# A nanobody against an acetyltransferase: review of the interface

The nanobody covered a patch of the acetyltransferase where short strands met their connecting loops. Valines and glutamates lay along the strands, while the loops contributed glycines, small polar residues and charges of both signs.

Target sequence: MQLVSDCSVGEGTRIWNFVNLYGCTIGRDCMVGCFTEIQKGVVIGDRTRVQSHSFICEMVEVGSDCFIAHGVMFINDVYPPQPDPADWKGTVVEDGVSIGSNATILPVRIGKGAIVGAGAVVTKDVPPGAVVAGNPARVLRYRQ

Starting nanobody: EVQLVESGGGLVQAGGSLRLSCVASGISLRNRRMAWYRQPPGNERDWVATIGALVILYADSVKGRFTVSRDNAKNTLYLQMNSLEPEDTATYYCWDYQTDIWGQGTLVTVSS

Backbone model:
């Protein structure tokens, strides 16, 4: 059982059962794991994998060659509840980013090739190539 | 008031090229999620391409032949169409995700 409505999905992309995808655009050769919700207007680049139980809210853009692990939660309402969508803020995940399981992502830009550790709470932009972890997340090191 | 106005359509021979423009007013196109759609004669509207702040995606039928871009100074979205085929004949529309507003469309006819 899949709920996929008003989506554009590129060739070779695999979508598992028990998803709720609506109004989104997903590139080629992606993967969307079970129990994932991807909301209206979200854009996912080519070859990006979104693992099970993740929630990708409106106004999020994910680049190509990213890895979104299990149970990753994106937030667009920093001061909930915000009933007016005009007050929502979005996230941009640049190409080649890996986000560990159960991370929480507030509205930020995550730079190309960065790694977000499992369970991290990301409250500020992540520089390209940075490895961040913790709550609130802090830079541990930079990738080579 | 938000308005999107497409232009640049016309008659072109198969194998030819055409560049469509979508001029926006009432909104800024900078980093904005926009898309191109097309409606072939007698058919439903088909997705062509989407451009976001970072990501650009194309329908499989146009990938490698069409390029979407924008000019922030002119507040204009472009669709460069190369290697046109008769199957590309359609009215082309630009669309703004945030407001759900469509342009009026511009007709492209590709003759064999």
């Amino acid at each position: 059982m899949q709920l996929v409505s008003d989506c554009s999905v590129g060739e070779g992309t695999r979508i598992w059962n028990f998803v709720n995808l609506y109004g989104c655009t997903i590139g080629r050769d992606c993967m969307v794991g079970c129990f994932t919700e991807i909301q209206k207007g979200v854009v996912i680049g080519d070859r990006t994998r979104v693992q099970s139980h993740s929630f990708i809210c409106e106004m999020v853009e994910v680049g190509s060659d990213c890895f979104i692990a299990h149970g990753v939660m994106f937030i667009n309402d920093v001061y909930p509840p915000q009933p007016d969508p005009a007050d929502w803020k979005g996230t941009v995940v640049e190409d080649g980013v890996s986000i560990g399981s159960n991370a929480t992502i507030l509205p930020v830009r995550i730079g190309k090739g960065a790694i977000v550790g499992a369970g991290a709470v990301v409250t500020k932009d992540v520089p390209p190539g940075a490895v961040v972890a913790g709550n609130p997340a802090r830079v541990l090191r930079y990738r080579q | 008031e938000v308005q999107l106005v497409e232009s640049g359509g016309g008659l072109v021979q198969a194998g030819g090229s055409l560049r469509l423009s979508c001029v926006a007013s009432g909104i800024s196109l900078r980093n904005r999620r926009m898309a191109w759609y097309r409606q072939p004669p007698g058919n439903e509207r088909d997705w062509v391409a989407t451009i976001g702040a970072l990501v650009i995606l194309y329908a499989d039928s146009v990938k490698g032949r069409f390029t979407v871009s924008r000019d922030n100074a002119k507040n204009t979205l472009y669709l460069q169409m190369n290697s046109l085929e008769p199957e590309d004949t359609a009215t082309y529309y630009c669309w703004d995700y945030q407001t759900d507003i469509w342009g009026q469309g511009t007709l492209v006819t590709v003759s064999s």

All structures and binding changes described here were computed, and none was measured. Residues are numbered sequentially along each chain, without an antibody numbering scheme.

In the starting model, the binder's CDR2 residues Ala53, Leu54 and Val55 made backbone hydrogen bonds to the target's Glu61. Arg33 of CDR1 and Tyr97 of CDR3 met the target loop containing Gly41. From the framework, Trp47 rested on the target's Ser8 and Thr25, while Asp60 and Lys63 formed salt bridges with the target's Arg28 and Asp46, respectively.

A script chose the swaps, all of them in the binder. Each design was built on the best one so far, the incumbent, and compared with it.

## Side chains around the target's Val43 and Gly41

What Leu57→Gly did to predicted binding was weaken it. In the incumbent, this CDR2 leucine lay against the target's Thr25, Ile26, Gly27 and Val43. The glycine design could not be placed reliably, so its contacts were unknown. Removing the side chain plausibly uncovered that patch and loosened the binder's backbone. Leu57 stayed.

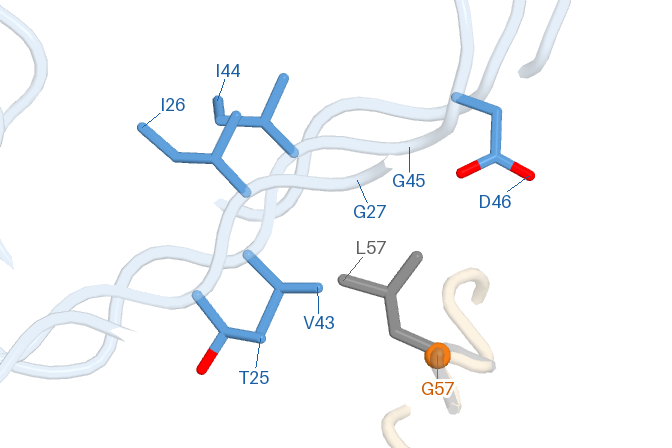
Leu57→Gly laid onto the incumbent's pose, with the old side chain in gray, the new residue in orange and target residues, including Thr25, Ile26, Gly27 and Val43, in blue. Dashes in these pictures mark polar contacts in a single prediction; some don't hold up in repeat predictions, and the text doesn't count them.

Once Tyr97→Asn was introduced, the nanobody was predicted to be neither a tighter nor a weaker binder. The CDR3 tyrosine had leaned on the target's Lys40 and Gly41, with hydrogen bonds to the Lys40 backbone and to Glu58. The shorter asparagine reached only Gly41, bonding to its backbone, while the binder's Arg33 gained a salt bridge with the target's Glu61. Those gains may have offset the losses. The swap was not kept.

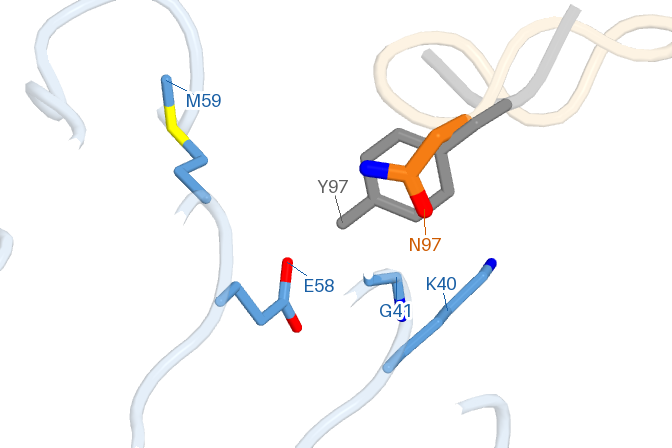
Tyr97→Asn beside the target's Lys40, Gly41, Glu58 and Met59.

Arg33→Ile/Leu54→Lys, within the binding loops, disfavored modelled binding. Arg33 had hydrogen-bonded to the target's backbone at Gly41 and Val60 and lain along Gly41, Val42 and Val43. Leu54 had covered the target's Val92 and Glu94. No dependable pose emerged for the pair. Isoleucine lacks side-chain hydrogen bond donors, and lysine replaced a nonpolar contact with a flexible, charged group, so either could have been responsible. Both were dropped.

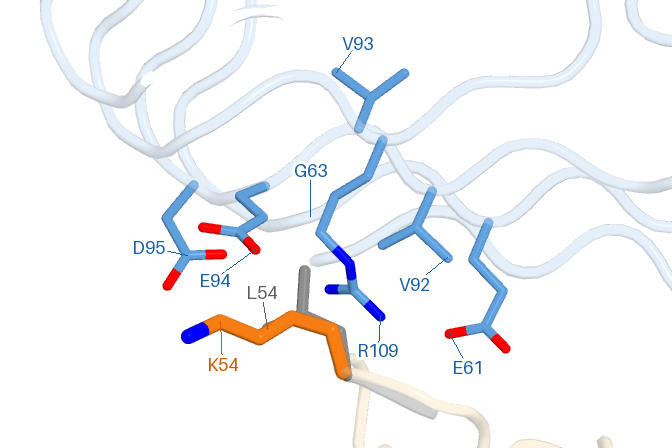
Leu54→Lys near the target's Glu61, Val92, Glu94 and Arg109.

In the calculations, Leu57→Tyr appeared to compromise binding. The design had no trustworthy placement to show whether the ring could take over leucine's contacts with the target's Thr25 to Gly27 stretch and Val43. With glycine also worse, the likeliest reading was that this site suited a medium-sized aliphatic group. The starting design remained the incumbent.

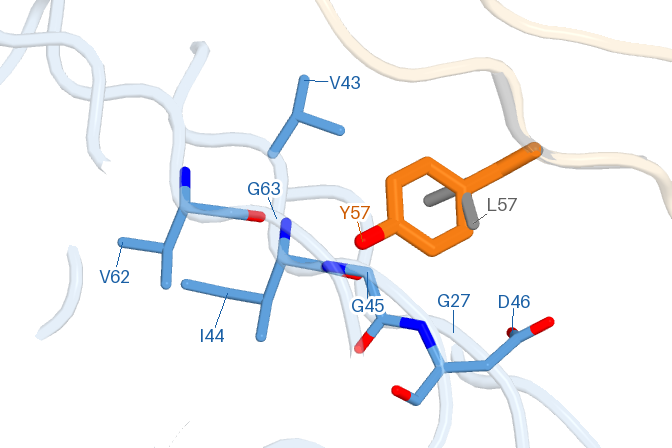
Leu57→Tyr superimposed on the incumbent's pose, near the target's Gly27, Val43, Gly45 and Asp46.

## CDR2 beside the target's Glu61

Once Gly52→Asp was introduced, the predicted interaction with the target weakened. The CDR2 glycine had only grazed the target's Glu61. The aspartate design's pose was uncertain, but a carboxylate here would probably have sat near that glutamate, inviting charge repulsion. The swap was discarded.

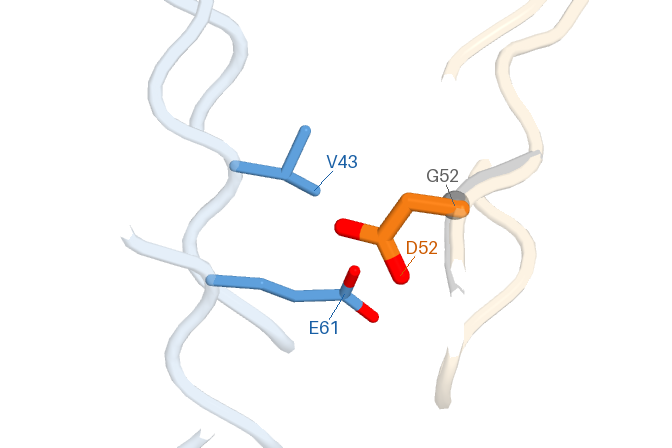
Gly52→Asp laid onto the incumbent's pose, with the target's Val43 and Glu61.

Against the target, the Gly52→Trp form was computed to perform worse than the incumbent. It too lacked a reliable pose. Tryptophan is uncharged, so bulk was the more plausible cause: an indole in place of glycine's faint contact could have crowded the target's Glu61 and the CDR2 backbone bonded to it. The incumbent was unchanged.

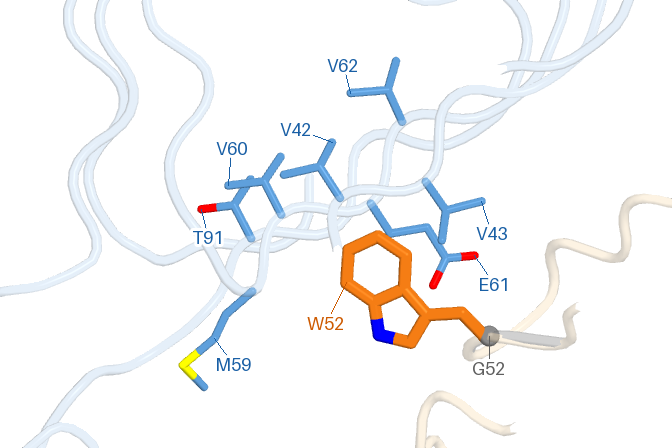
Gly52→Trp overlaid on the incumbent's pose, among the target's Val43, Met59, Val60 and Glu61.

What Gly52→Ala did to modelled binding was strengthen it. Where glycine had scarcely reached the target's Glu61, alanine's methyl group settled against it. The methyl probably filled a small gap without adding charge, and it may also have steadied the loop, since alanine allows fewer backbone conformations. This design became the incumbent.

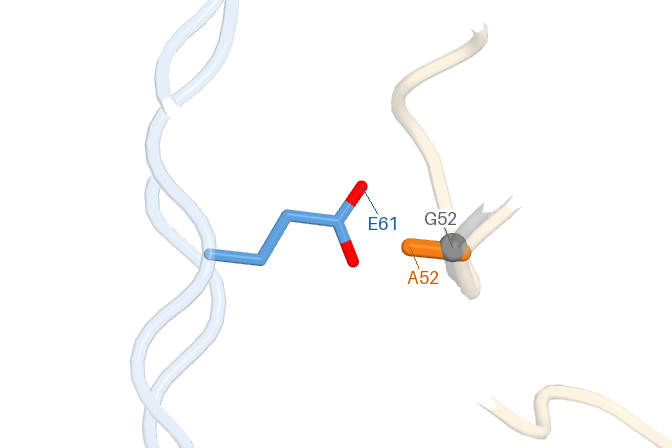
Gly52→Ala next to the target's Glu61.

With Ala52→Val/Tyr97→Met, the nanobody became a far weaker binder in the prediction. The swaps put at risk both alanine's fit against the target's Glu61 and tyrosine's hydrogen bonds to the target's Lys40 and Glu58. Valine adds branching beside the backbone, and methionine has no hydroxyl. The complex could not be modelled with confidence, and this design alone did not separate the two effects. Neither swap was retained.

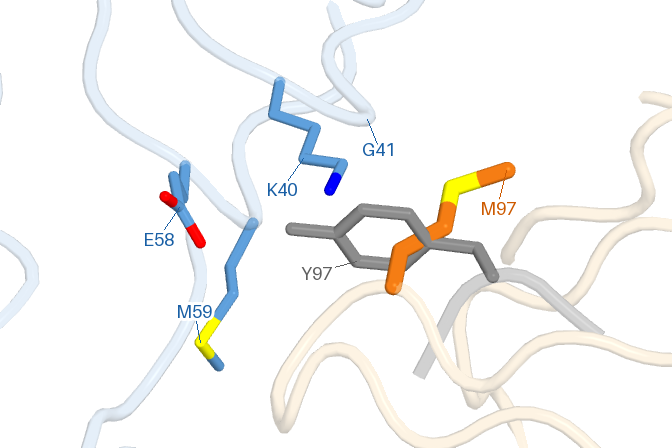
Tyr97→Met with the target's Lys40, Gly41, Glu58 and Met59.

Leu54→His, within CDR2, disfavored predicted binding. Leucine had bonded through its backbone to the target's Glu61 and laid its side chain over Val92 and Glu94. Histidine's contacts could not be established, but a flat, polar ring was plausibly a poorer partner for the valine and the carbon stem of the glutamate. The incumbent kept its leucine.

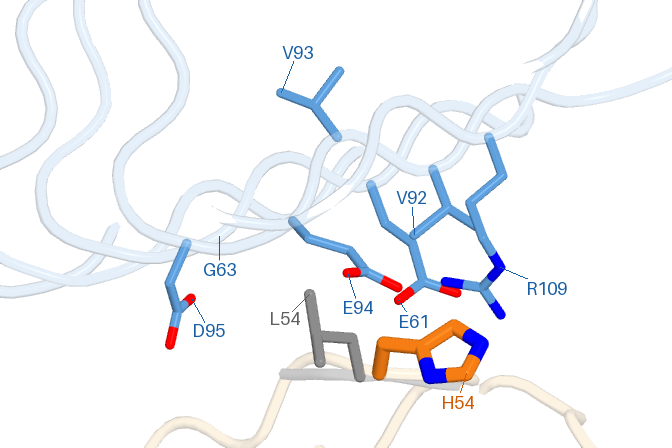
Leu54→His near the target's Glu61, Val92 and Glu94.

## The target's Gly41 loop and the adjoining strand

According to the calculations, Arg33→His appeared to boost binding. In the incumbent, this CDR1 arginine hydrogen-bonded to the target's Gly41 backbone and touched Gly41 and Val43. Histidine did the same, so the contacts did not explain the gain. One possibility was that a shorter, less flexible side chain gave up less freedom in making them. His33 was carried forward with Ala52.

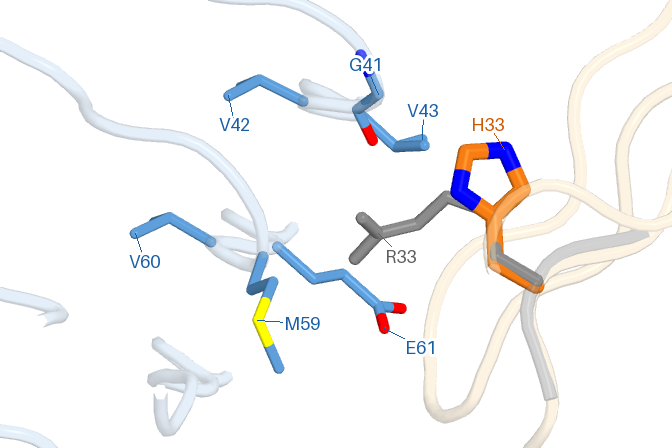
Arg33→His beside the target's Gly41, Val42, Val43 and Val60.

Once Ala52→Val was introduced alone, the modelled interaction weakened sharply. Alanine had fitted against the target's Glu61, whereas the valine design found no convincing placement. Taken with aspartate and tryptophan, this suggested room for a methyl group and little more. Valine could therefore have been enough to cause the earlier loss alongside Tyr97→Met, although that design had a different residue at position 33. Ala52 stayed.

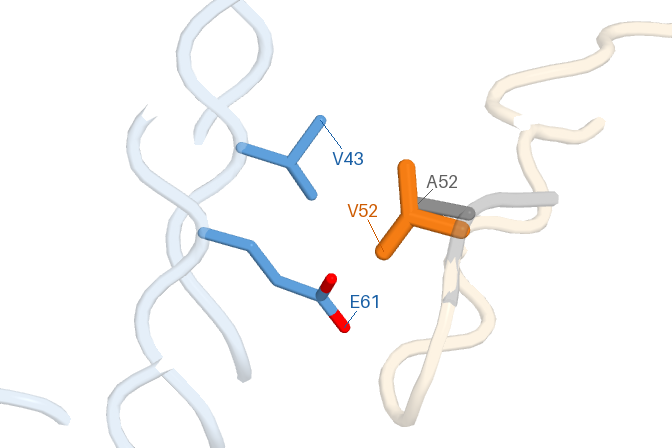
Ala52→Val with the target's Val43 and Glu61.

The Thr50→Ser form was predicted to perform far worse against the target than the incumbent. This CDR2 threonine had only brushed the target's Thr25 and Val43, and serine kept just the light touch on Thr25. So small a contact change did not account for so large a loss. Threonine's extra methyl and its preference for strand conformations may have supported the shape of CDR2. Thr50 was kept.

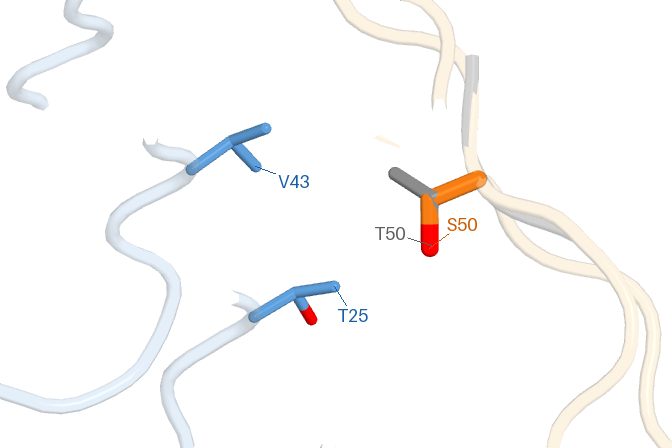
Thr50→Ser near the target's Thr25 and Val43.

What His33→Asn/Tyr97→Gln did to computed binding was weaken it greatly. Asn33 preserved the hydrogen bond to the target's Gly41 backbone but lost histidine's packing against Gly41 and Val43. Gln97 still touched Gly41 but gave up tyrosine's contacts with the target's Lys40 and Glu58. Removing both rings probably left this loop too thinly covered, though neither swap could be blamed individually. Both were rejected.

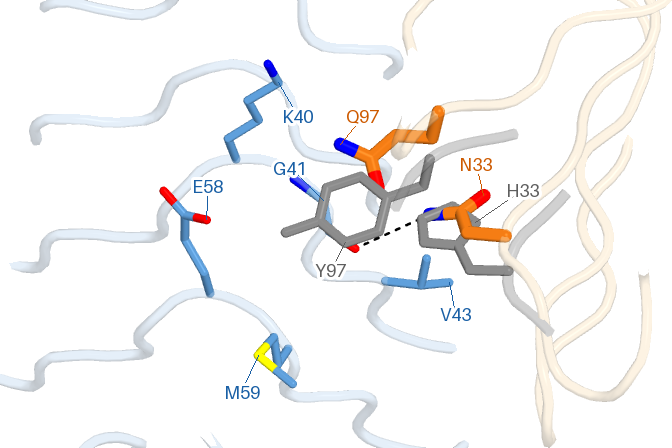
His33→Asn/Tyr97→Gln around the target's Lys40, Gly41, Val43 and Glu58.

## CDR2 across the target's Glu61 and Val92

Once Ala53→Ile/Leu54→Ile was introduced, the nanobody became a tighter binder in the model. Both positions kept their backbone hydrogen bonds to the target's Glu61. Ile53 added a contact with the target's Val92, while Ile54 lay against Glu61, Val92 and Glu94, as the incumbent's leucine had. Extra nonpolar cover on Val92 was a reasonable explanation, as was isoleucine's liking for an extended backbone, but neither swap was tested alone. Both entered the incumbent.

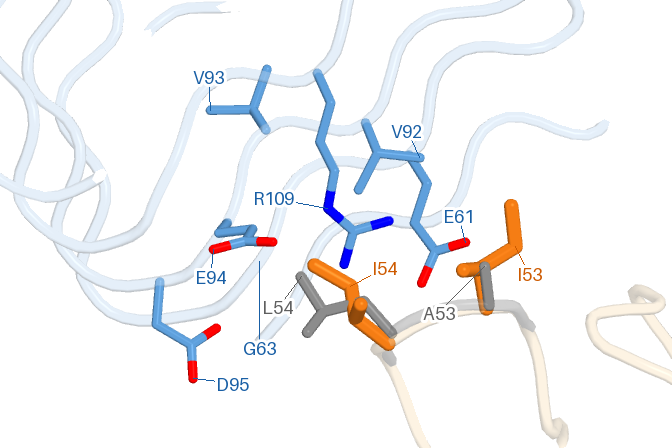
Ala53→Ile/Leu54→Ile beside the target's Glu61, Val92 and Glu94.

Ile53→Leu/Val55→Ala, in the same stretch of CDR2, strongly disfavored predicted binding. Leu53 reproduced isoleucine's contacts with the target's Glu61 and Val92. Ala55 kept its backbone bond and packing at Glu61 but no longer reached the target's Val43. That lost nonpolar contact made position 55 the likelier cause, although an effect of the altered branching at 53 could not be excluded. Neither swap was adopted.

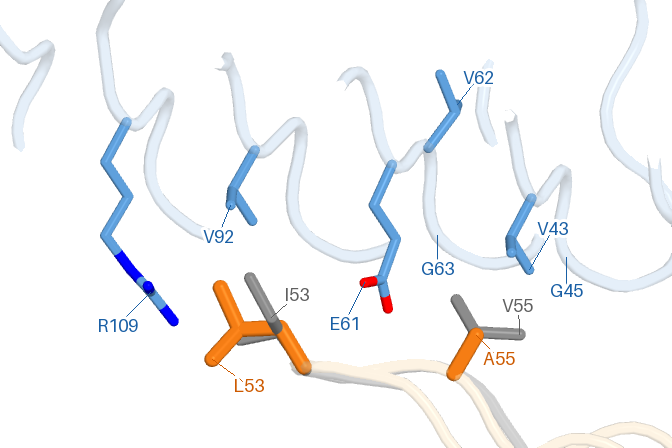
Ile53→Leu/Val55→Ala with the target's Val43, Glu61 and Val92.

## The whole interface

The best design overall carried Arg33→His/Gly52→Ala/Ala53→Ile/Leu54→Ile. Its predicted binding was far better than that of the starting nanobody, and its interface was modelled with moderate confidence.

Final nanobody: EVQLVESGGGLVQAGGSLRLSCVASGISLRNRHMAWYRQPPGNERDWVATIAIIVILYADSVKGRFTVSRDNAKNTLYLQMNSLEPEDTATYYCWDYQTDIWGQGTLVTVSS

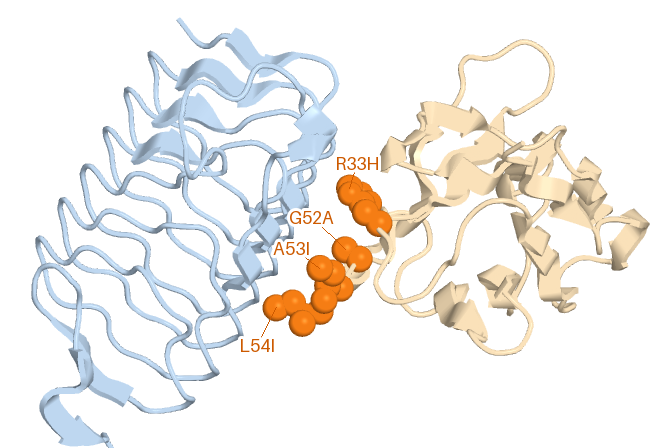
The whole final complex, with the target in pale blue, the binder in pale orange and the side chains that differ from the start as orange spheres.

## What this target wanted from a binder

The predictions favored a CDR2 whose backbone at positions 53 to 55 bonded to the target's Glu61, surrounded by aliphatic side chains. The binder's Ile53 and Ile54, favored as a pair, covered the target's Val92, while its Val55 reached the target's Val43 and its Leu57 lay on the target's Thr25 and Gly27. Binder position 52 did best with alanine, and position 50 preferred threonine to serine despite making little contact.

At the target's Gly41 loop, the models favored histidine at binder position 33, which combined packing with a hydrogen bond to the target's backbone. The binder's Tyr97 reached the target's Lys40 and Glu58, though asparagine did about as well while Arg33 was present. Framework residues Trp47, Asp60 and Lys63 also touched the target but were never varied. The last two sat near like charges, the target's Glu11 and Arg28, and had lost their initial salt bridges in the final model.

Among single swaps in the binder, the predictions argued against aspartate, valine or tryptophan at 52, serine at 50, histidine at 54, and glycine or tyrosine at 57. With less certainty, because the swaps came in pairs, they also argued against lysine at 54, alanine at 55, isoleucine at 33, and replacing the rings at 33 and 97 together.